# Reading a nanobody interface on Gp12

The surface of the Gp12 protein that this nanobody covers is mostly helical, with a short loop alongside, and it mixes aromatic rings and methionines with polar and charged side chains. What does such a surface ask of a binder? Every structure and outcome here is a computed prediction, plausible but untested by experiment.

The target sequence: MKITVKGKQYDSGKMLFDKYDVYTKARNKLAEKELFNSDDINLMIDTLVFIFDNKFTAKDIKSEMDISDIIFNFSSVDIEIAGKSNDKAFKASAGFMKGKKFKR

The starting nanobody: EVQLVESGGGLVQPGGSLRLSCAASGFTFLIHEMSWVRQAPGKGLEWIGRIFQNGNTDYNPSLKSLVTISRDNSKNTLYLQMNSLRAEDTATYYCATRRLIQHSPPKHYWGQGTTVTVSS

Predicted starting complex, target first:
Amino acid sequence: MKITVKGKQYDSGKMLFDKYDVYTKARNKLAEKELFNSDDINLMIDTLVFIFDNKFTAKDIKSEMDISDIIFNFSSVDIEIAGKSNDKAFKASAGFMKGKKFKR
Amino acid sequence: EVQLVESGGGLVQPGGSLRLSCAASGFTFLIHEMSWVRQAPGKGLEWIGRIFQNGNTDYNPSLKSLVTISRDNSKNTLYLQMNSLRAEDTATYYCATRRLIQHSPPKHYWGQGTTVTVSS
């Protein structure tokens, strides 16, 4: 996965167990929340710093990155875990639509 | 309750353009990823693309030059702009949504669809 921080692009490298474990624990803490407070945003930031091997700091993110971009970058780690093609990921999830409600 | 209502479908001539809308309610739009999917008669589902809450987009490579996805967070509305329409673009068009951050596997919600017919 790639991220831009202060105009420079970084790569997370391989999603090995330690990065997967840190990310999935953080994601699961946030999964049921409708709104994110400052502690939640700090969790996303600290997780991103860890996933990118501390190549940038939490301060680097906090000083320039919009909150919406912090949330976007944090959520994008699941795309890296699930695979690279949105077409492939969507086809893999096609079974979720069987029996789903389209309204109510 | 999550509700997605597509509109703007109808009959259009080849070479025409059309903008579809998807009105969203029953969830916090700002924490949701929005997608467009289509199904031509007798065909499987074809993913068109998605838009994240920050406006970043990701498109099916085969459709990238033909479509533009946008969202208006103040109106809880998703849009699909289609240009240079051809008969093969005849399909039912659905919007879909998921929370950006959720347990795996991700859960998607779907609209009822709006039908686009491209014919002279």

Numbering runs sequentially along each chain and follows no antibody scheme. At the start, the binder's CDR1 loop meets target E34, CDR2 sits around target S68 and F72, CDR3 reaches the region of target R27 and F36, and the framework rests against target F90 and M97. We compare each mutant with the reference, the best design so far, beginning with this one.

## S104R

Does S104R weaken or strengthen the association with Gp12? It is predicted to weaken it. In CDR3, S104 only grazes target R27. Arginine would bring one positive charge near another, but the mutant has no reliable bound structure, so repulsion is only a guess.

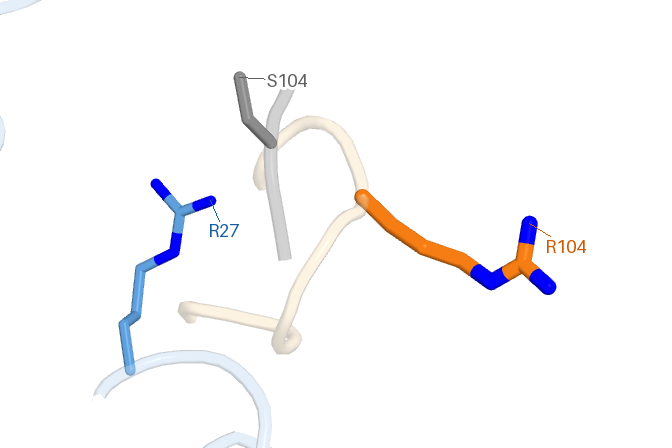
S104R laid onto the reference pose near target R27, with the old side chain gray, the new one orange and the target's residues blue. The close-ups each come from a single predicted structure, whose polar contacts are dashed; the text goes by what most predictions agree on, which may be fewer bonds.

## S104D

Does the opposite charge, S104D, favour or disfavour binding? It disfavours predicted binding. Aspartate might in principle pair with target R27, yet no dependable pose emerges. Since both charges lose to serine, simple charge matching seems a poor guide here.

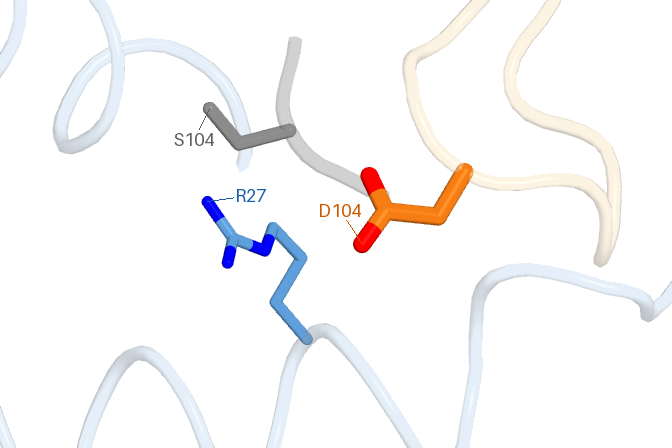
S104D laid onto the reference pose beside target R27.

## H103W

How does H103W alter the interaction? The modelled interaction is diminished. H103 in CDR3 hydrogen-bonds to target N28 and lies against N28 and A31. Tryptophan's larger ring system may be hard to accommodate there, although the mutant's placement is too uncertain to tell.

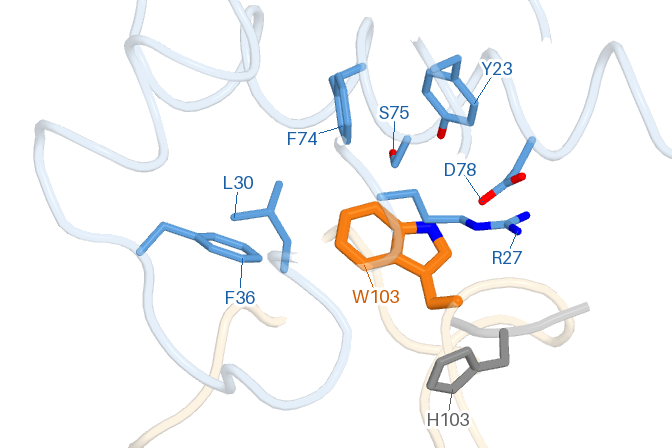
H103W, with target residues including Y23, R27, F36 and F74.

## F52Y

Where should F52Y rank against the reference? Below it, by prediction. F52 in CDR2 rests on target F72 and I79, both hydrophobic. Tyrosine adds a hydroxyl that could be costly to bury, but there is no trustworthy pose to check this against.

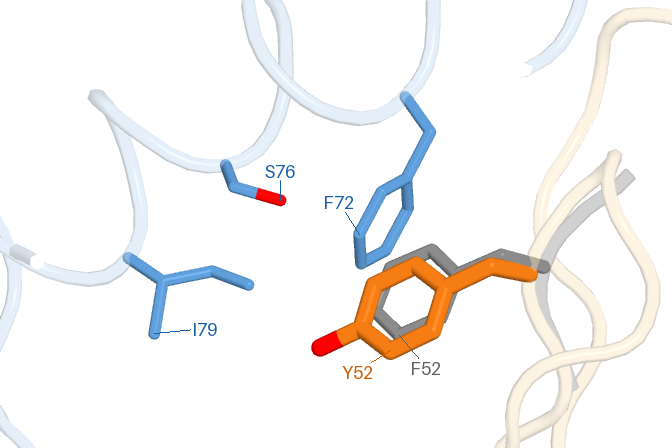
F52Y laid onto the reference pose, with target F72, S76 and I79.

## I101L

Does I101L loosen or tighten the association? It is expected to loosen it. I101 in CDR3 nestles among target R27, L30, F36, M44 and F74, whereas the mutant cannot be placed with confidence. Leucine has the same size but branches differently, which suggests that this largely hydrophobic pocket is sensitive to shape.

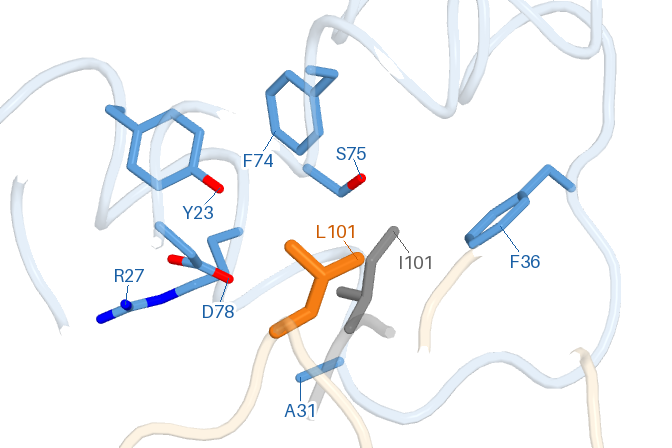
I101L, with target residues including R27, A31, F36 and F74.

## Q102F

Is binding favoured or disfavoured by Q102F? It is computed to be disfavoured. Q102 in CDR3 hydrogen-bonds to target R27 through its own backbone, which phenylalanine could also do. With the new pose unresolved, the contacts do not explain the loss.

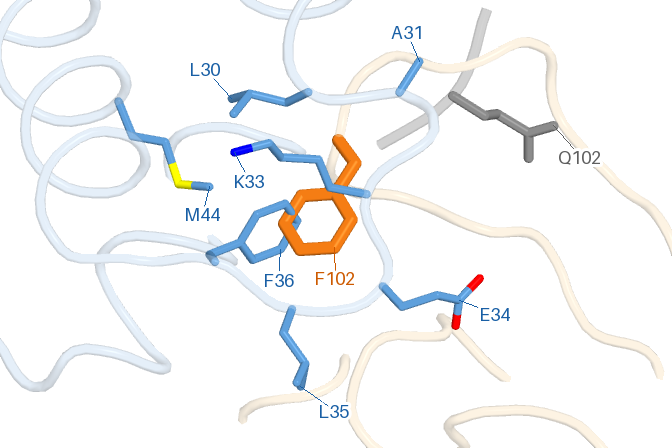
Q102F laid onto the reference pose, with target residues including L30, A31, F36 and M44.

## H103R

What does H103R do to the interaction? The predicted interaction is enhanced. Arginine still leans on target N28, but gives up histidine's hydrogen bond to it and the packing against target A31, and the binder shifts. Those losses do not explain a gain; perhaps removing a rigid ring lets CDR3 settle better. H103R joins the reference.

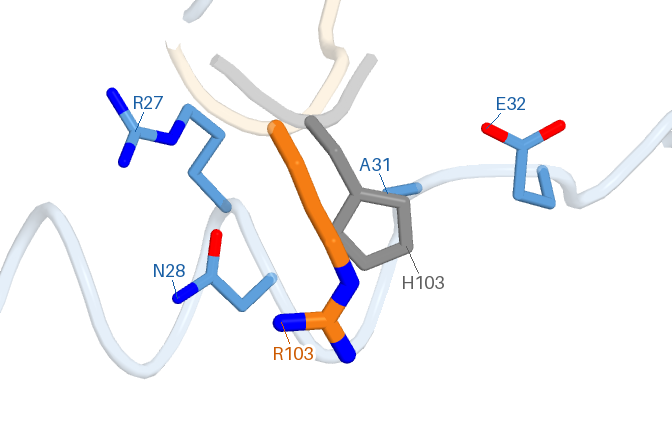
H103R, with target R27, N28, A31 and E32.

## Q53N

How should Q53N be ranked against the reference? Far above it in predicted binding. In CDR2, both amides hydrogen-bond to the backbone of target S68, but asparagine is a methylene shorter. The pose moves, and binder R99 gains a hydrogen bond to the backbone of target L30. A shorter link at one loop may thus seat another better. Q53N is carried forward.

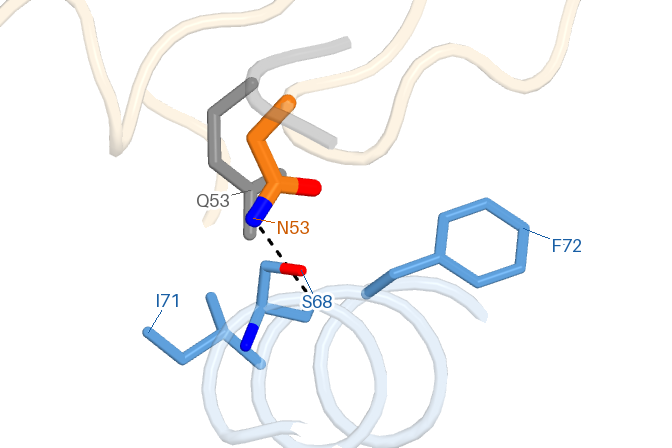
Q53N, with target S68, I71 and F72.

## N54I+R98Y

Does N54I+R98Y weaken or strengthen the association? It greatly weakens the modelled association. N54 in CDR2 lies against target S68 and F72 and hydrogen-bonds to D69, a bond that isoleucine's side chain cannot make. R98 in CDR3 merely brushes target D78 and N86. The mutant has no reliable pose, and this pair alone cannot tell us which edit does the harm.

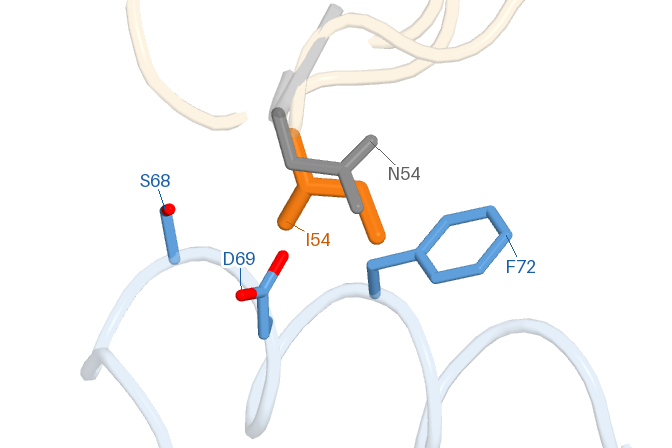
N54I laid onto the reference pose, with target S68, D69 and F72.

## R98Y

Does R98Y alone favour or disfavour binding? It strongly disfavours predicted binding, again leaving the pose uncertain. This edit could therefore account for the previous loss by itself. Arginine's faint contacts with target D78 and N86 do not explain so large an effect; it may support CDR3's shape or supply a useful charge.

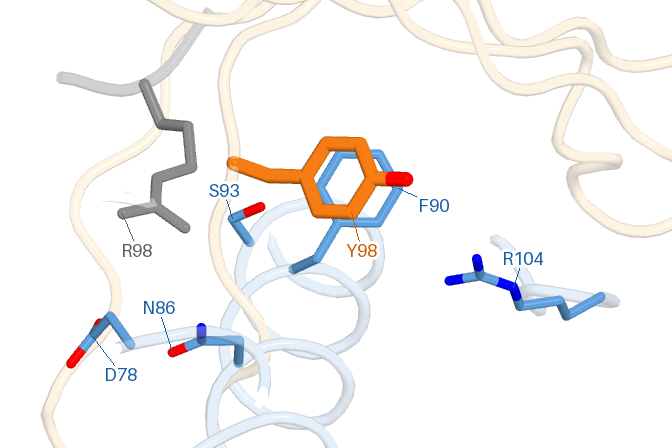
R98Y laid onto the reference pose, with target residues including D78, N86 and F90.

## Q102S+S104P

How does Q102S+S104P alter the interaction? The computed interaction is enhanced. Binder position 102 only skims target R27 and A31 before and after, while P104 now packs against R27. Binder R99 gains a salt bridge with target E34 but stops packing on A31, and binder I101 reaches target S75. Proline may steady CDR3, though neither edit can take sole credit. Both enter the reference.

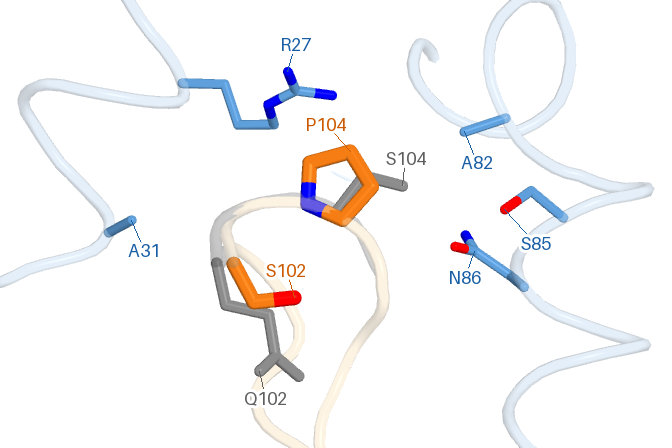
Q102S+S104P, with target R27, A31, A82, S85 and N86.

## N54L

Where does N54L stand against the reference? Far below it, by prediction. Leucine packs against target S68, D69 and F72 but loses asparagine's hydrogen bond to D69. Farther away, binder I31 loses its packing and R99 its salt bridge with target E34, and binder P106 no longer rests on target N86. A hydrocarbon seems a poor replacement for the carboxylate's polar partner.

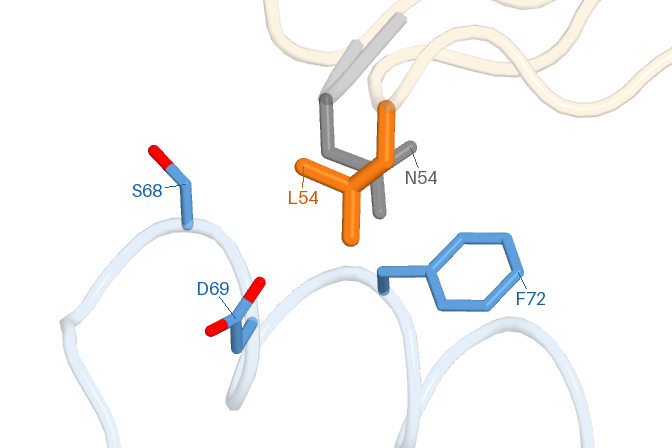
N54L, with target S68, D69 and F72.

## L100F

Does L100F weaken or strengthen the association? It is predicted to weaken it greatly. Either side chain at this CDR3 position rests on target S75, but the neighbouring I101 loses its own contact with that serine. New framework contacts, from binder Q39 to target K100 and from the binder L45 backbone to target K101 and K103, do not rescue the mutant. The larger ring may crowd the loop.

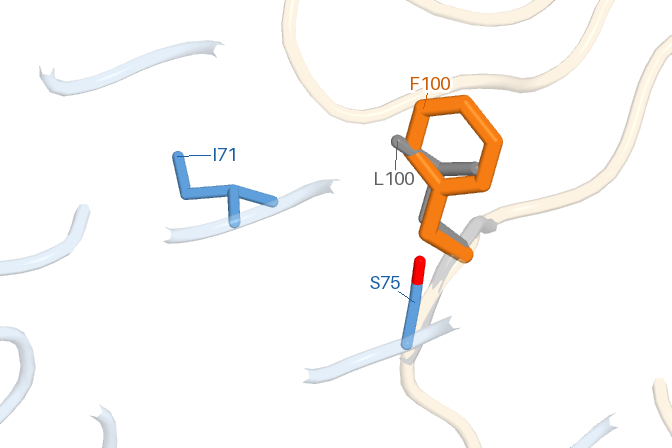
L100F, with target I71 and S75.

## R103S

Does R103S favour or disfavour binding? It does neither to any clear degree in the prediction. Arginine's packing on target N28 gives way to glancing contact with N28 and A31. Neither length nor positive charge seems necessary, which fits the idea that H103R helps by removing a ring. The reference keeps R103.

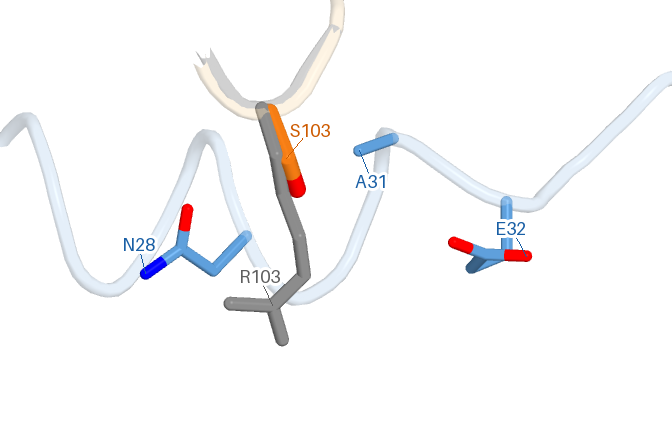
R103S, with target N28, A31 and E32.

## N53H+N54R

How does N53H+N54R change the interaction? The modelled interaction is diminished. H53 keeps the hydrogen bond to the target S68 backbone, adds one to D69 and packs on S68 and F72. R54 trades asparagine's contacts for a salt bridge with target D69. CDR1 gains contacts too, but binder N56 loses its packing on target F72, binder Y94 its packing on target M97, and binder R99 its bond to the target A31 backbone. The bulkier pair may buy local contacts at the expense of overall fit.

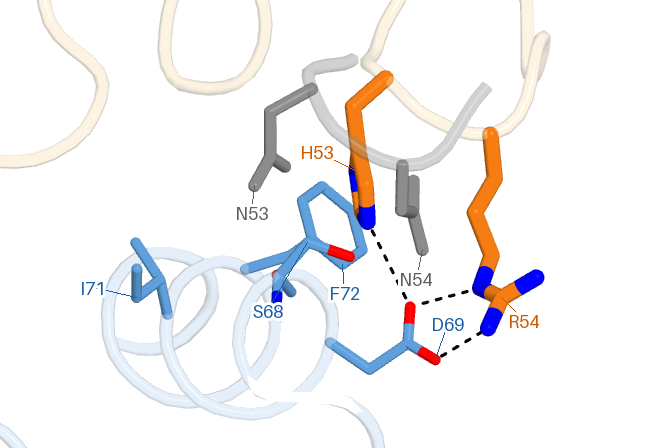
N53H+N54R, with target S68, D69, I71 and F72.

## R103K

How should R103K be ranked? About level with the reference in predicted binding. Lysine still lies on target N28 and adds a salt bridge with E32, while binder W110 loses its packing on target S93. Salt bridges often yield little when water competes for the charges, which may apply here. R103 stays.

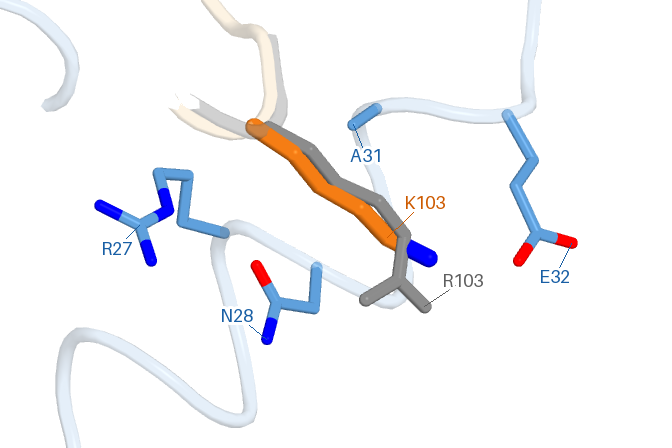
R103K, with target R27, N28, A31 and E32.

## N54P+R103F

Does N54P+R103F weaken or strengthen the association? It is expected to weaken it severely. P54 keeps contact with target F72 but loses the S68 packing and the D69 hydrogen bond, while F103 lies against target R27 and N28. The binder shifts, gaining some packing elsewhere but losing other contacts, including the bond from its N53 to the target S68 backbone. As with N54L, lost CDR2 hydrogen bonding is a plausible cause, but the ring at 103 may share the blame.

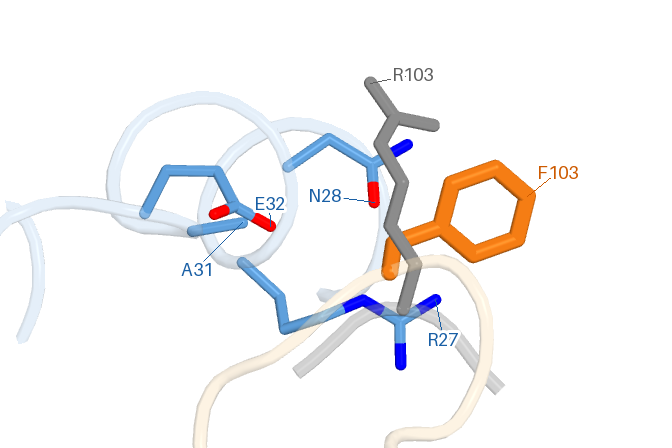
R103F, with target R27, N28, A31 and E32.

## Q53N+Q102S+H103R+S104P

The best design overall carries these four edits, and its predicted binding ranks far above that of the start, with a confidently modelled interface.

Its sequence: EVQLVESGGGLVQPGGSLRLSCAASGFTFLIHEMSWVRQAPGKGLEWIGRIFNNGNTDYNPSLKSLVTISRDNSKNTLYLQMNSLRAEDTATYYCATRRLISRPPPKHYWGQGTTVTVSS

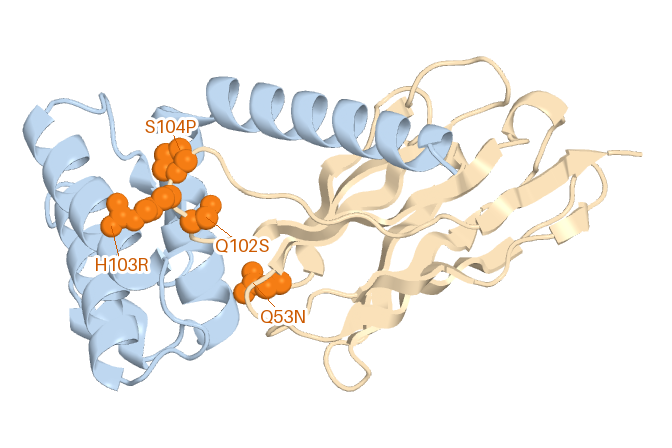
The whole final complex, with Gp12 pale blue, the binder pale orange and the side chains that differ from the start as orange spheres.

What, then, does Gp12 want from a binder? In CDR2, the predictions favour compact polar side chains: N53 to meet the target S68 backbone and N54 to meet target D69, with F52 against target F72.

In CDR3, they favour isoleucine at 101 for the pocket lined by target L30, F36, M44 and F74, leucine at 100, arginine at 98, and S102 together with P104. Position 103 accepts arginine, lysine or serine about equally.

Other modelled contacts go untested by edits. Binder R99 bonds to the backbone of target L30, A31 and K33 and pairs with target E34, which binder T28 and I31 also meet. The framework's V37, L45, W47, Y94 and W110 form a hydrophobic face over target F90 and M97.

The predictions argue against extra aromatic bulk at binder positions 100 and 102, tryptophan at 103, tyrosine at 52 or 98, leucine at 54 or 101, and arginine or aspartate at 104. On this surface they favour side chains that fit closely and preserve CDR2's hydrogen bonds over larger ones that simply add contacts.